Researcher: The target is the potassium binding protein Kbp from Alphaproteobacteria: MAIWDFVKDAGKSVFGKAEAAQPAAPAATPADAPKPAAQDDTQRKVDALKAELRALGLGGKDVHLTLRGDTVKIESRGADRETMEKLVLAVGNIEGIAKVEAELPEEPVFHTVQKGETLSAIAKKHLGDANKYNAIFEANRPMLTHPDKIYPGQVLRIPAG

The starting minibinder is: QAELDRKSAEAIAAARRRYGAPFVIRLGGRRMVVTFYLRDGELRPIFELRNRRGDVVFFVFRVLRNPSPESFAALARRALARAEADQ

In silico complex, binder last:
Amino acid sequence: MAIWDFVKDAGKSVFGKAEAAQPAAPAATPADAPKPAAQDDTQRKVDALKAELRALGLGGKDVHLTLRGDTVKIESRGADRETMEKLVLAVGNIEGIAKVEAELPEEPVFHTVQKGETLSAIAKKHLGDANKYNAIFEANRPMLTHPDKIYPGQVLRIPAG
Amino acid sequence: QAELDRKSAEAIAAARRRYGAPFVIRLGGRRMVVTFYLRDGELRPIFELRNRRGDVVFFVFRVLRNPSPESFAALARRALARAEADQ
Repeated sequence: MAIWDFVKDAGKSVFGKAEAAQPAAPAATPADAPKPAAQDDTQRKVDALKAELRALGLGGKDVHLTLRGDTVKIESRGADRETMEKLVLAVGNIEGIAKVEAELPEEPVFHTVQKGETLSAIAKKHLGDANKYNAIFEANRPMLTHPDKIYPGQVLRIPAG
Repeated sequence: QAELDRKSAEAIAAARRRYGAPFVIRLGGRRMVVTFYLRDGELRPIFELRNRRGDVVFFVFRVLRNPSPESFAALARRALARAEADQ
């Protein structure tokens, strides 16, 4: 599992050109007491986040967002890379969001099956352990129906572990 | 528990007609704002609450089929547990 900060300023400038520069009015009296203006600015970000979540097709996946000041962290257990990238861009374009942190799925490794290969040989080559052939099988269901039924030219996804 | 079940049933019924208005529940002494939305025939809750640091946290869960007060209550407890574990 990997976490990185891959969107710094891109989210502010990609889609909402006119809106990115409109800070909430100085709701900046956080030191005194919670004021309606400060709470309204947080609530505006909250409402905008909900609108983006509603507008995006998340593919029915669970998604967690954490809003802390001007930073949003996004986590998902099943969303693919394209969905996560779309969500990062949508969130980053919200006025007042300066930083988006997201955990993206690992970049897949692909292997094209050669004549005479077995999943065990492929596992030894890519995972260092022939006994990890079942991890490759599970990563390629339902295309693969049985670990022994692979064919030359077939492209397999090699899991990270 | 009886109040959570009743509010869950009301929220589910409202959301099945369309988007329900946001509503508040209390669970484990914590306030949560819940919004349902309907997309492609699936009812999806958004749970909004604060974690222990005071950050606003959102959990969007998939609801598999016909949600029930029990399945909704289970999702609310998962959201609370995750928010309390968040540091």

Modeller: All structures and outcomes here are computed predictions, not measurements.

Researcher: The first step makes Val33→Asp, Glu48→Leu and Asn51→His in the binder. Glu48 forms a salt bridge with target Lys50, which Val33 grazes, and Asn51 grazes target Thr66. What happens?

Modeller: It ranks far worse, with no reliable binding pose. Losing the charge pair is a plausible cause. The starting design remains the template, the best so far, on which each step builds.

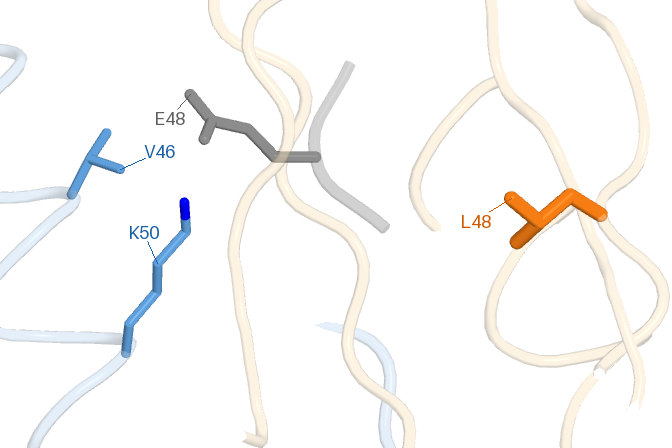
Glu48→Leu overlaid on the template's pose, with the old side chain gray, the new one orange, and target Val46 and Lys50 blue. Each close-up shows one of several predicted models, with close polar atoms joined by dashes; the discussion ignores those that don't recur across predictions.

Researcher: What about Glu48→Phe, Asp55→His and Phe58→Pro? Glu48 pairs with target Lys50, and Asp55 touches target Thr66 and Arg68. Phe58 rests against target Val46, Leu49, Lys50 and Leu65, bonding backbone to backbone with Leu65.

Modeller: The predicted loss is large, and the binder cannot be placed confidently. Proline lacks the amide hydrogen used in strand pairing, though losing the ring or the acid could matter as much.

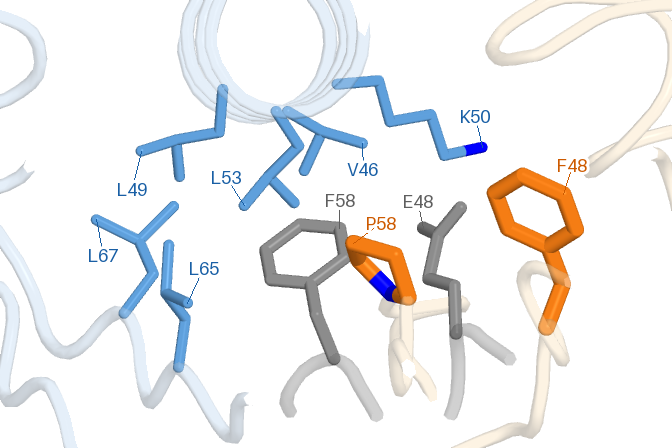
Phe58→Pro and Glu48→Phe overlaid on the template's pose near target Val46, Leu49, Lys50 and Leu65.

Researcher: And Tyr19→Pro with Val56→Ile? Tyr19 touches target Arg54, while Val56 touches target Val46 and pairs with the backbone of target Leu67.

Modeller: This is predicted to be advantageous and becomes the template. Pro19 makes no lasting contact, while Ile56 keeps valine's contacts and also packs against target Leu67. Its extra carbon may fill that hydrophobic patch better, but neither replacement is tested alone.

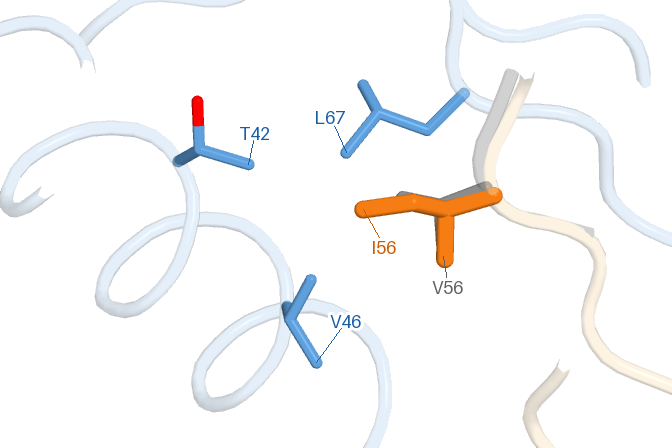
Val56→Ile beside target Thr42, Val46 and Leu67.

Researcher: Next come Glu48→Asp, Arg62→Tyr and Arg78→Leu. Glu48 and Arg78 form salt bridges with target Lys50 and Asp62 respectively, and binder Arg62 touches target Gly60.

Modeller: That underperforms in silico. Asp48 keeps the bridge but stops packing against the lysine. Tyr62 touches target Gly59 and Gly60 and makes a backbone hydrogen bond to target Asp62. Leu78 loses contact, and binder Val57 leaves target Thr66. These losses may outweigh the new loop contacts.

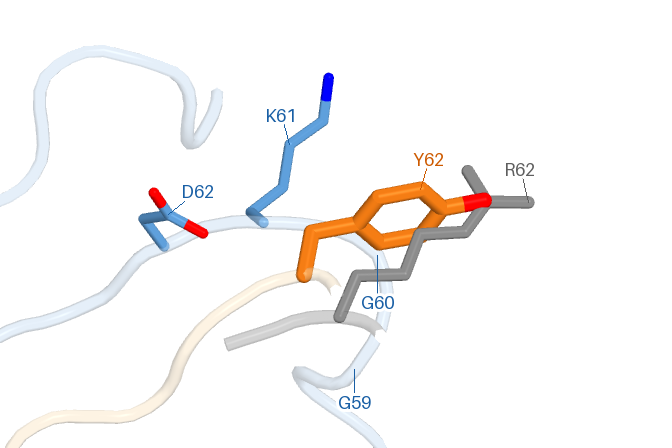
Arg62→Tyr beside the target loop from Gly59 to Asp62.

Researcher: How do Glu48→Phe and Asn51→Gln fare? The old residues pair with target Lys50 and brush target Thr66, respectively.

Modeller: They are predicted to be severely damaging, leaving no trustworthy pose. Glutamine is a mild change, so suspicion again falls on removing the lysine's acidic partner.

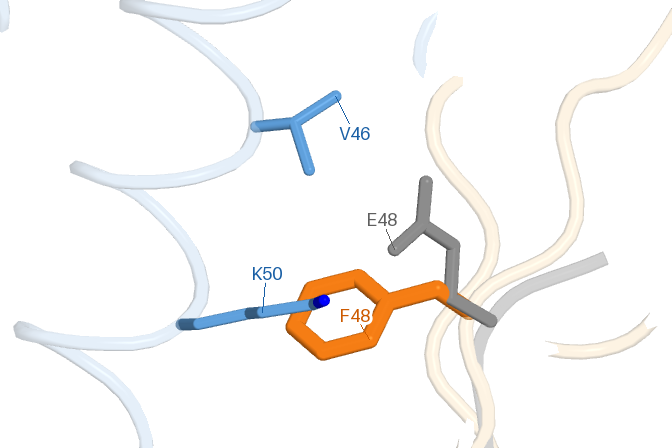
Glu48→Phe overlaid on the template's pose near target Val46 and Lys50.

Researcher: Take Ile46→Glu, Glu48→Asp and Phe58→Val. All three old residues touch target Lys50; Ile46 also meets target Leu53, and Phe58 covers target Val46, Leu49 and Leu65.

Modeller: The design ranks far worse. Asp48 retains its bridge, and Glu46 gains one to target Arg54 but leaves target Leu53. Val58 keeps the backbone bond yet packs only against the lysine. An added charge pair apparently cannot replace so much hydrophobic contact.

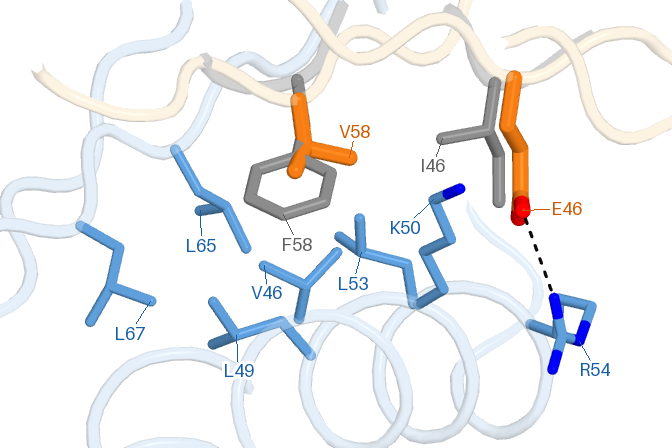
Phe58→Val and Ile46→Glu with target Val46, Leu49, Lys50, Leu53, Arg54 and Leu65.

Researcher: What of Ile46→Leu, Val57→His and Leu64→Arg? Ile46 lies against target Lys50 and Leu53, Val57 touches target Thr66, and binder Leu64 has no stable contact.

Modeller: A predicted gain makes this the new template. Leu46 keeps the same partners, Arg64 stays unengaged, and binder Asp55 leaves target Thr66. His57 packs against and hydrogen-bonds to target His64 and Thr66. A polar ring probably suits those polar neighbours, although the gain belongs to all three replacements together.

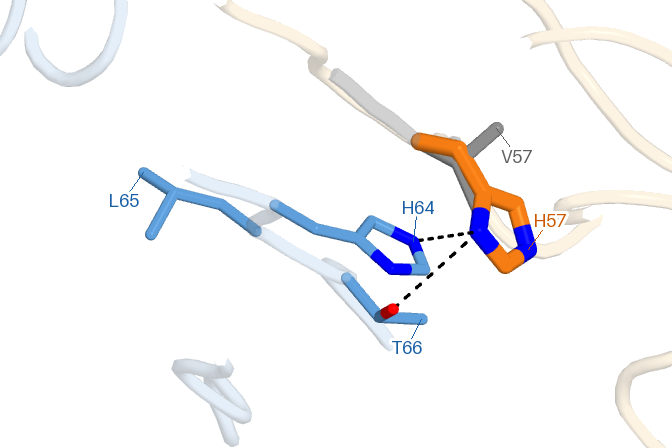
Val57→His beside target His64, Leu65 and Thr66.

Researcher: And Thr35→Glu with Arg62→Pro? Thr35 grazes target Lys50. Binder Arg62 touches target Gly60 and Lys61, with a backbone hydrogen bond to target Asp62.

Modeller: The ranking is about level, so the template stays. Glu35 bridges to target Arg54, and Pro62 touches all three loop residues without the hydrogen bond. Binder Arg82 replaces Arg78 as the partner of target Asp62, so the changes may balance.

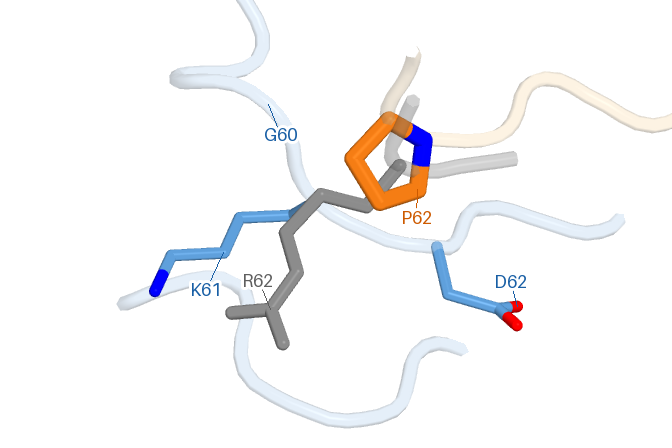
Arg62→Pro beside target Gly60, Lys61 and Asp62.

Researcher: Next are Glu48→Met and Asp55→Asn. These acids pair with target Lys50 and Arg68, respectively.

Modeller: The pair underperforms badly in silico, and no dependable pose emerges. Both replacements roughly preserve size while removing charge, which suggests that these basic target residues need acidic partners.

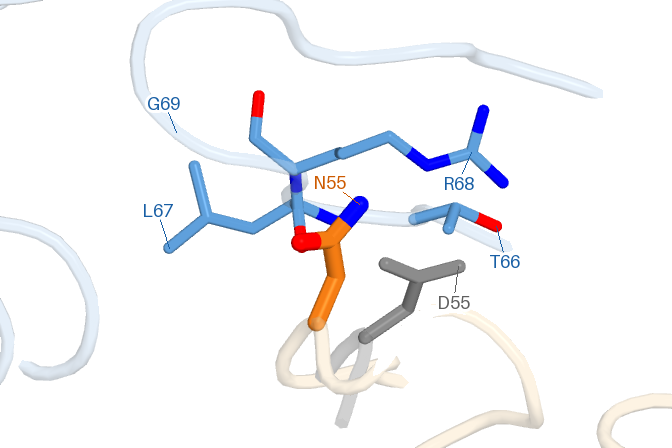
Asp55→Asn overlaid on the template's pose near target Thr66, Leu67 and Arg68.

Researcher: What if Thr35→Glu comes with Glu84→Arg? Thr35 only brushes target Lys50, and Glu84 has no consistent target partner.

Modeller: They are predicted to be tolerated, without displacing the template. Glu35 again bridges to target Arg54, while Arg84 remains unengaged. That bridge seems to add little.

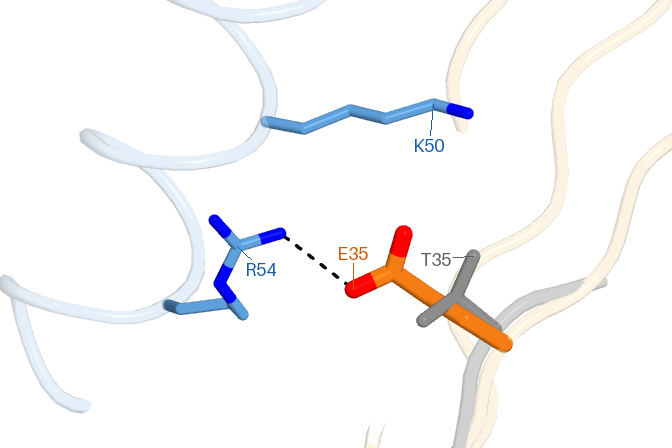
Thr35→Glu beside target Lys50 and Arg54.

Researcher: Consider Arg39→Asn and Ile56→Gln. Arg39 bonds to the backbone of target Arg54 and touches target Gly57; Ile56 sits against target Val46 and Leu67.

Modeller: This ranks worse. Both positions keep their hydrogen bonds, but their packing against target Gly57 and Leu67 goes. Binder Leu46 and His57 also stop packing against target Leu53 and His64. Polar glutamine may suit the hydrophobic patch poorly, though shortening residue 39 could contribute.

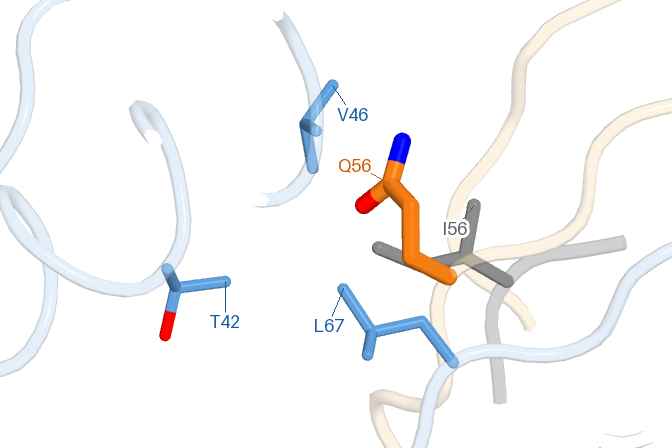
Ile56→Gln beside target Thr42, Val46 and Leu67.

Researcher: How about Glu3→Arg, Arg62→Pro and Glu70→Arg? Of these, only Arg62 steadily contacts the target, along its loop from Gly60 to Asp62.

Modeller: The prediction is essentially unchanged, and the template stands. Neither new arginine engages. Pro62 again lies along the loop, and binder Arg82 takes over from Arg78 at target Asp62, so this region appears adaptable.

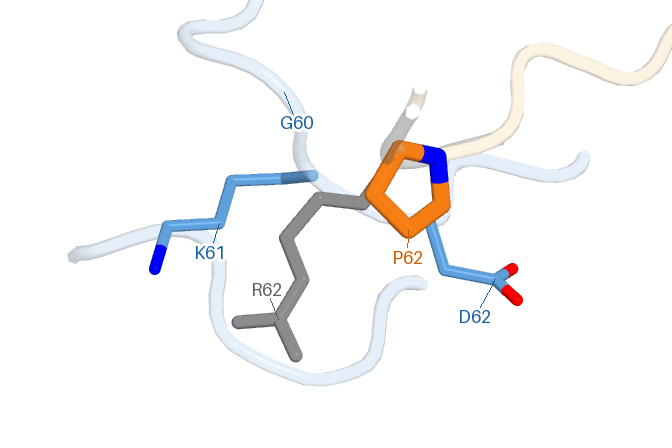
Arg62→Pro with target Gly60, Lys61 and Asp62.

Researcher: Now Thr35→Trp, His57→Thr and Phe58→Ala. Thr35 grazes target Lys50, His57 bonds to target His64 and Thr66, and Phe58 covers target Val46, Leu49, Lys50 and Leu65.

Modeller: A large predicted loss follows. Trp35 packs against target Lys50, but Thr57 merely touches target Thr66, Ala58 keeps only its backbone bond, and binder Ile56 stops packing against target Leu67. As with valine at 58, strand pairing seems insufficient without the ring.

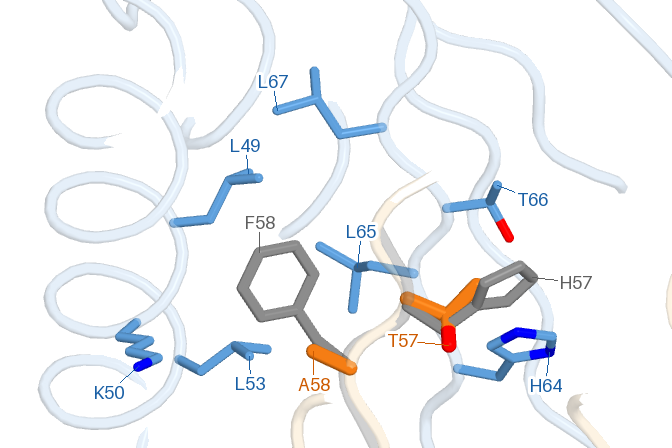
Phe58→Ala and His57→Thr with target Leu49, Lys50, His64, Leu65 and Thr66.

Researcher: What follows from Arg44→Ile, Leu46→Trp and Val60→Ile? Arg44 skims target Leu58, Gly59 and Gly60, and Leu46 meets target Lys50 and Leu53. Val60 touches target Leu53 and Leu58 and pairs with the backbone of target Val63.

Modeller: They are predicted to be damaging. Ile44 touches target Gly59, Trp46 adds target Arg54, and Ile60 keeps valine's partners. Binder Arg82 bonds to target His64, but binder His57 stops packing there and Arg78 loses its bridge. The extra bulk at 46 and 60 may shift the fit.

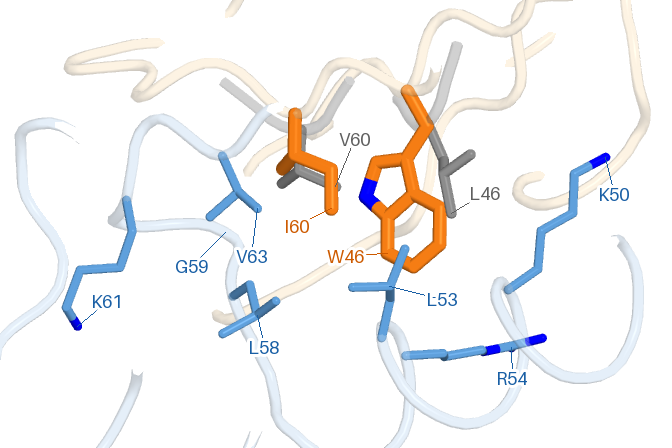
Val60→Ile and Leu46→Trp with target Lys50, Leu53, Arg54, Leu58 and Val63.

Researcher: And Tyr37→Ile, Arg78→Ile and Asp86→Phe? Tyr37 touches target Arg54 and Leu58, while Arg78 and Asp86 bridge to target Asp62 and Arg68.

Modeller: This ranks about the same, leaving the template in place. Ile37 keeps only target Arg54, both bridges disappear, and binder His57 stops packing against target His64. Phe86 meets target Thr66 and Lys73, which may compensate, or those bridges may simply matter little.

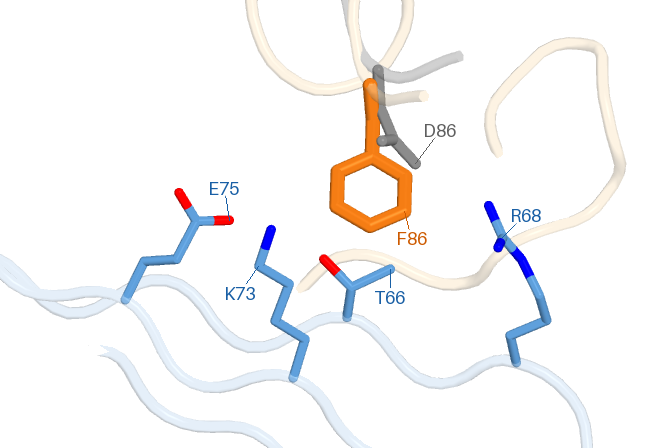
Asp86→Phe beside target Thr66, Arg68, Lys73 and Glu75.

Researcher: Which design is best overall?

Modeller: The one carrying Tyr19→Pro, Ile46→Leu, Val56→Ile, Val57→His and Leu64→Arg, which ranks far better than the start and has a confidently predicted interface: QAELDRKSAEAIAAARRRPGAPFVIRLGGRRMVVTFYLRDGELRPLFELRNRRGDIHFFVFRVRRNPSPESFAALARRALARAEADQ

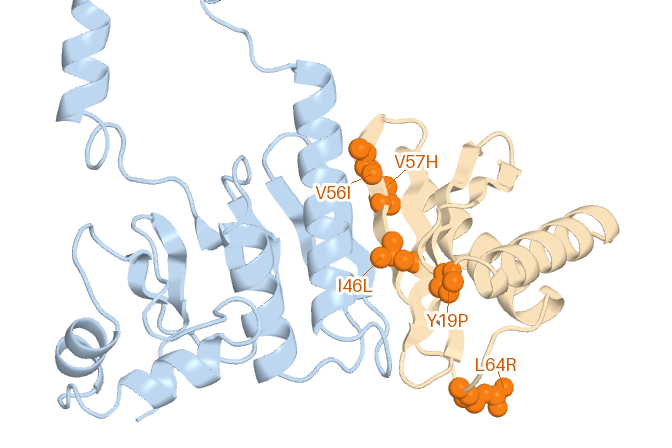
The final complex, with the target pale blue, the binder pale orange and side chains that differ from the start as orange spheres.

Researcher: What does this target want from a binder?

Modeller: The predictions favor a binder strand whose residues 56, 58 and 60 pair with the backbone of target Leu67, Leu65 and Val63. Its Ile56, Phe58 and Val60, with Leu46 alongside, cover the hydrophobic surface between the target's helix and strand, while His57 supplies hydrogen bonds to target His64 and Thr66. They also favor Glu48 opposite target Lys50 and, less certainly, Asp55 opposite target Arg68. Binder positions 35, 62, 78 and 86 look more flexible.

Because replacements always come in groups, the warnings are inferences: avoid removing the charge at 48, shrinking Phe58 or putting proline there, making 56 polar, and adding bulk at 46 and 60.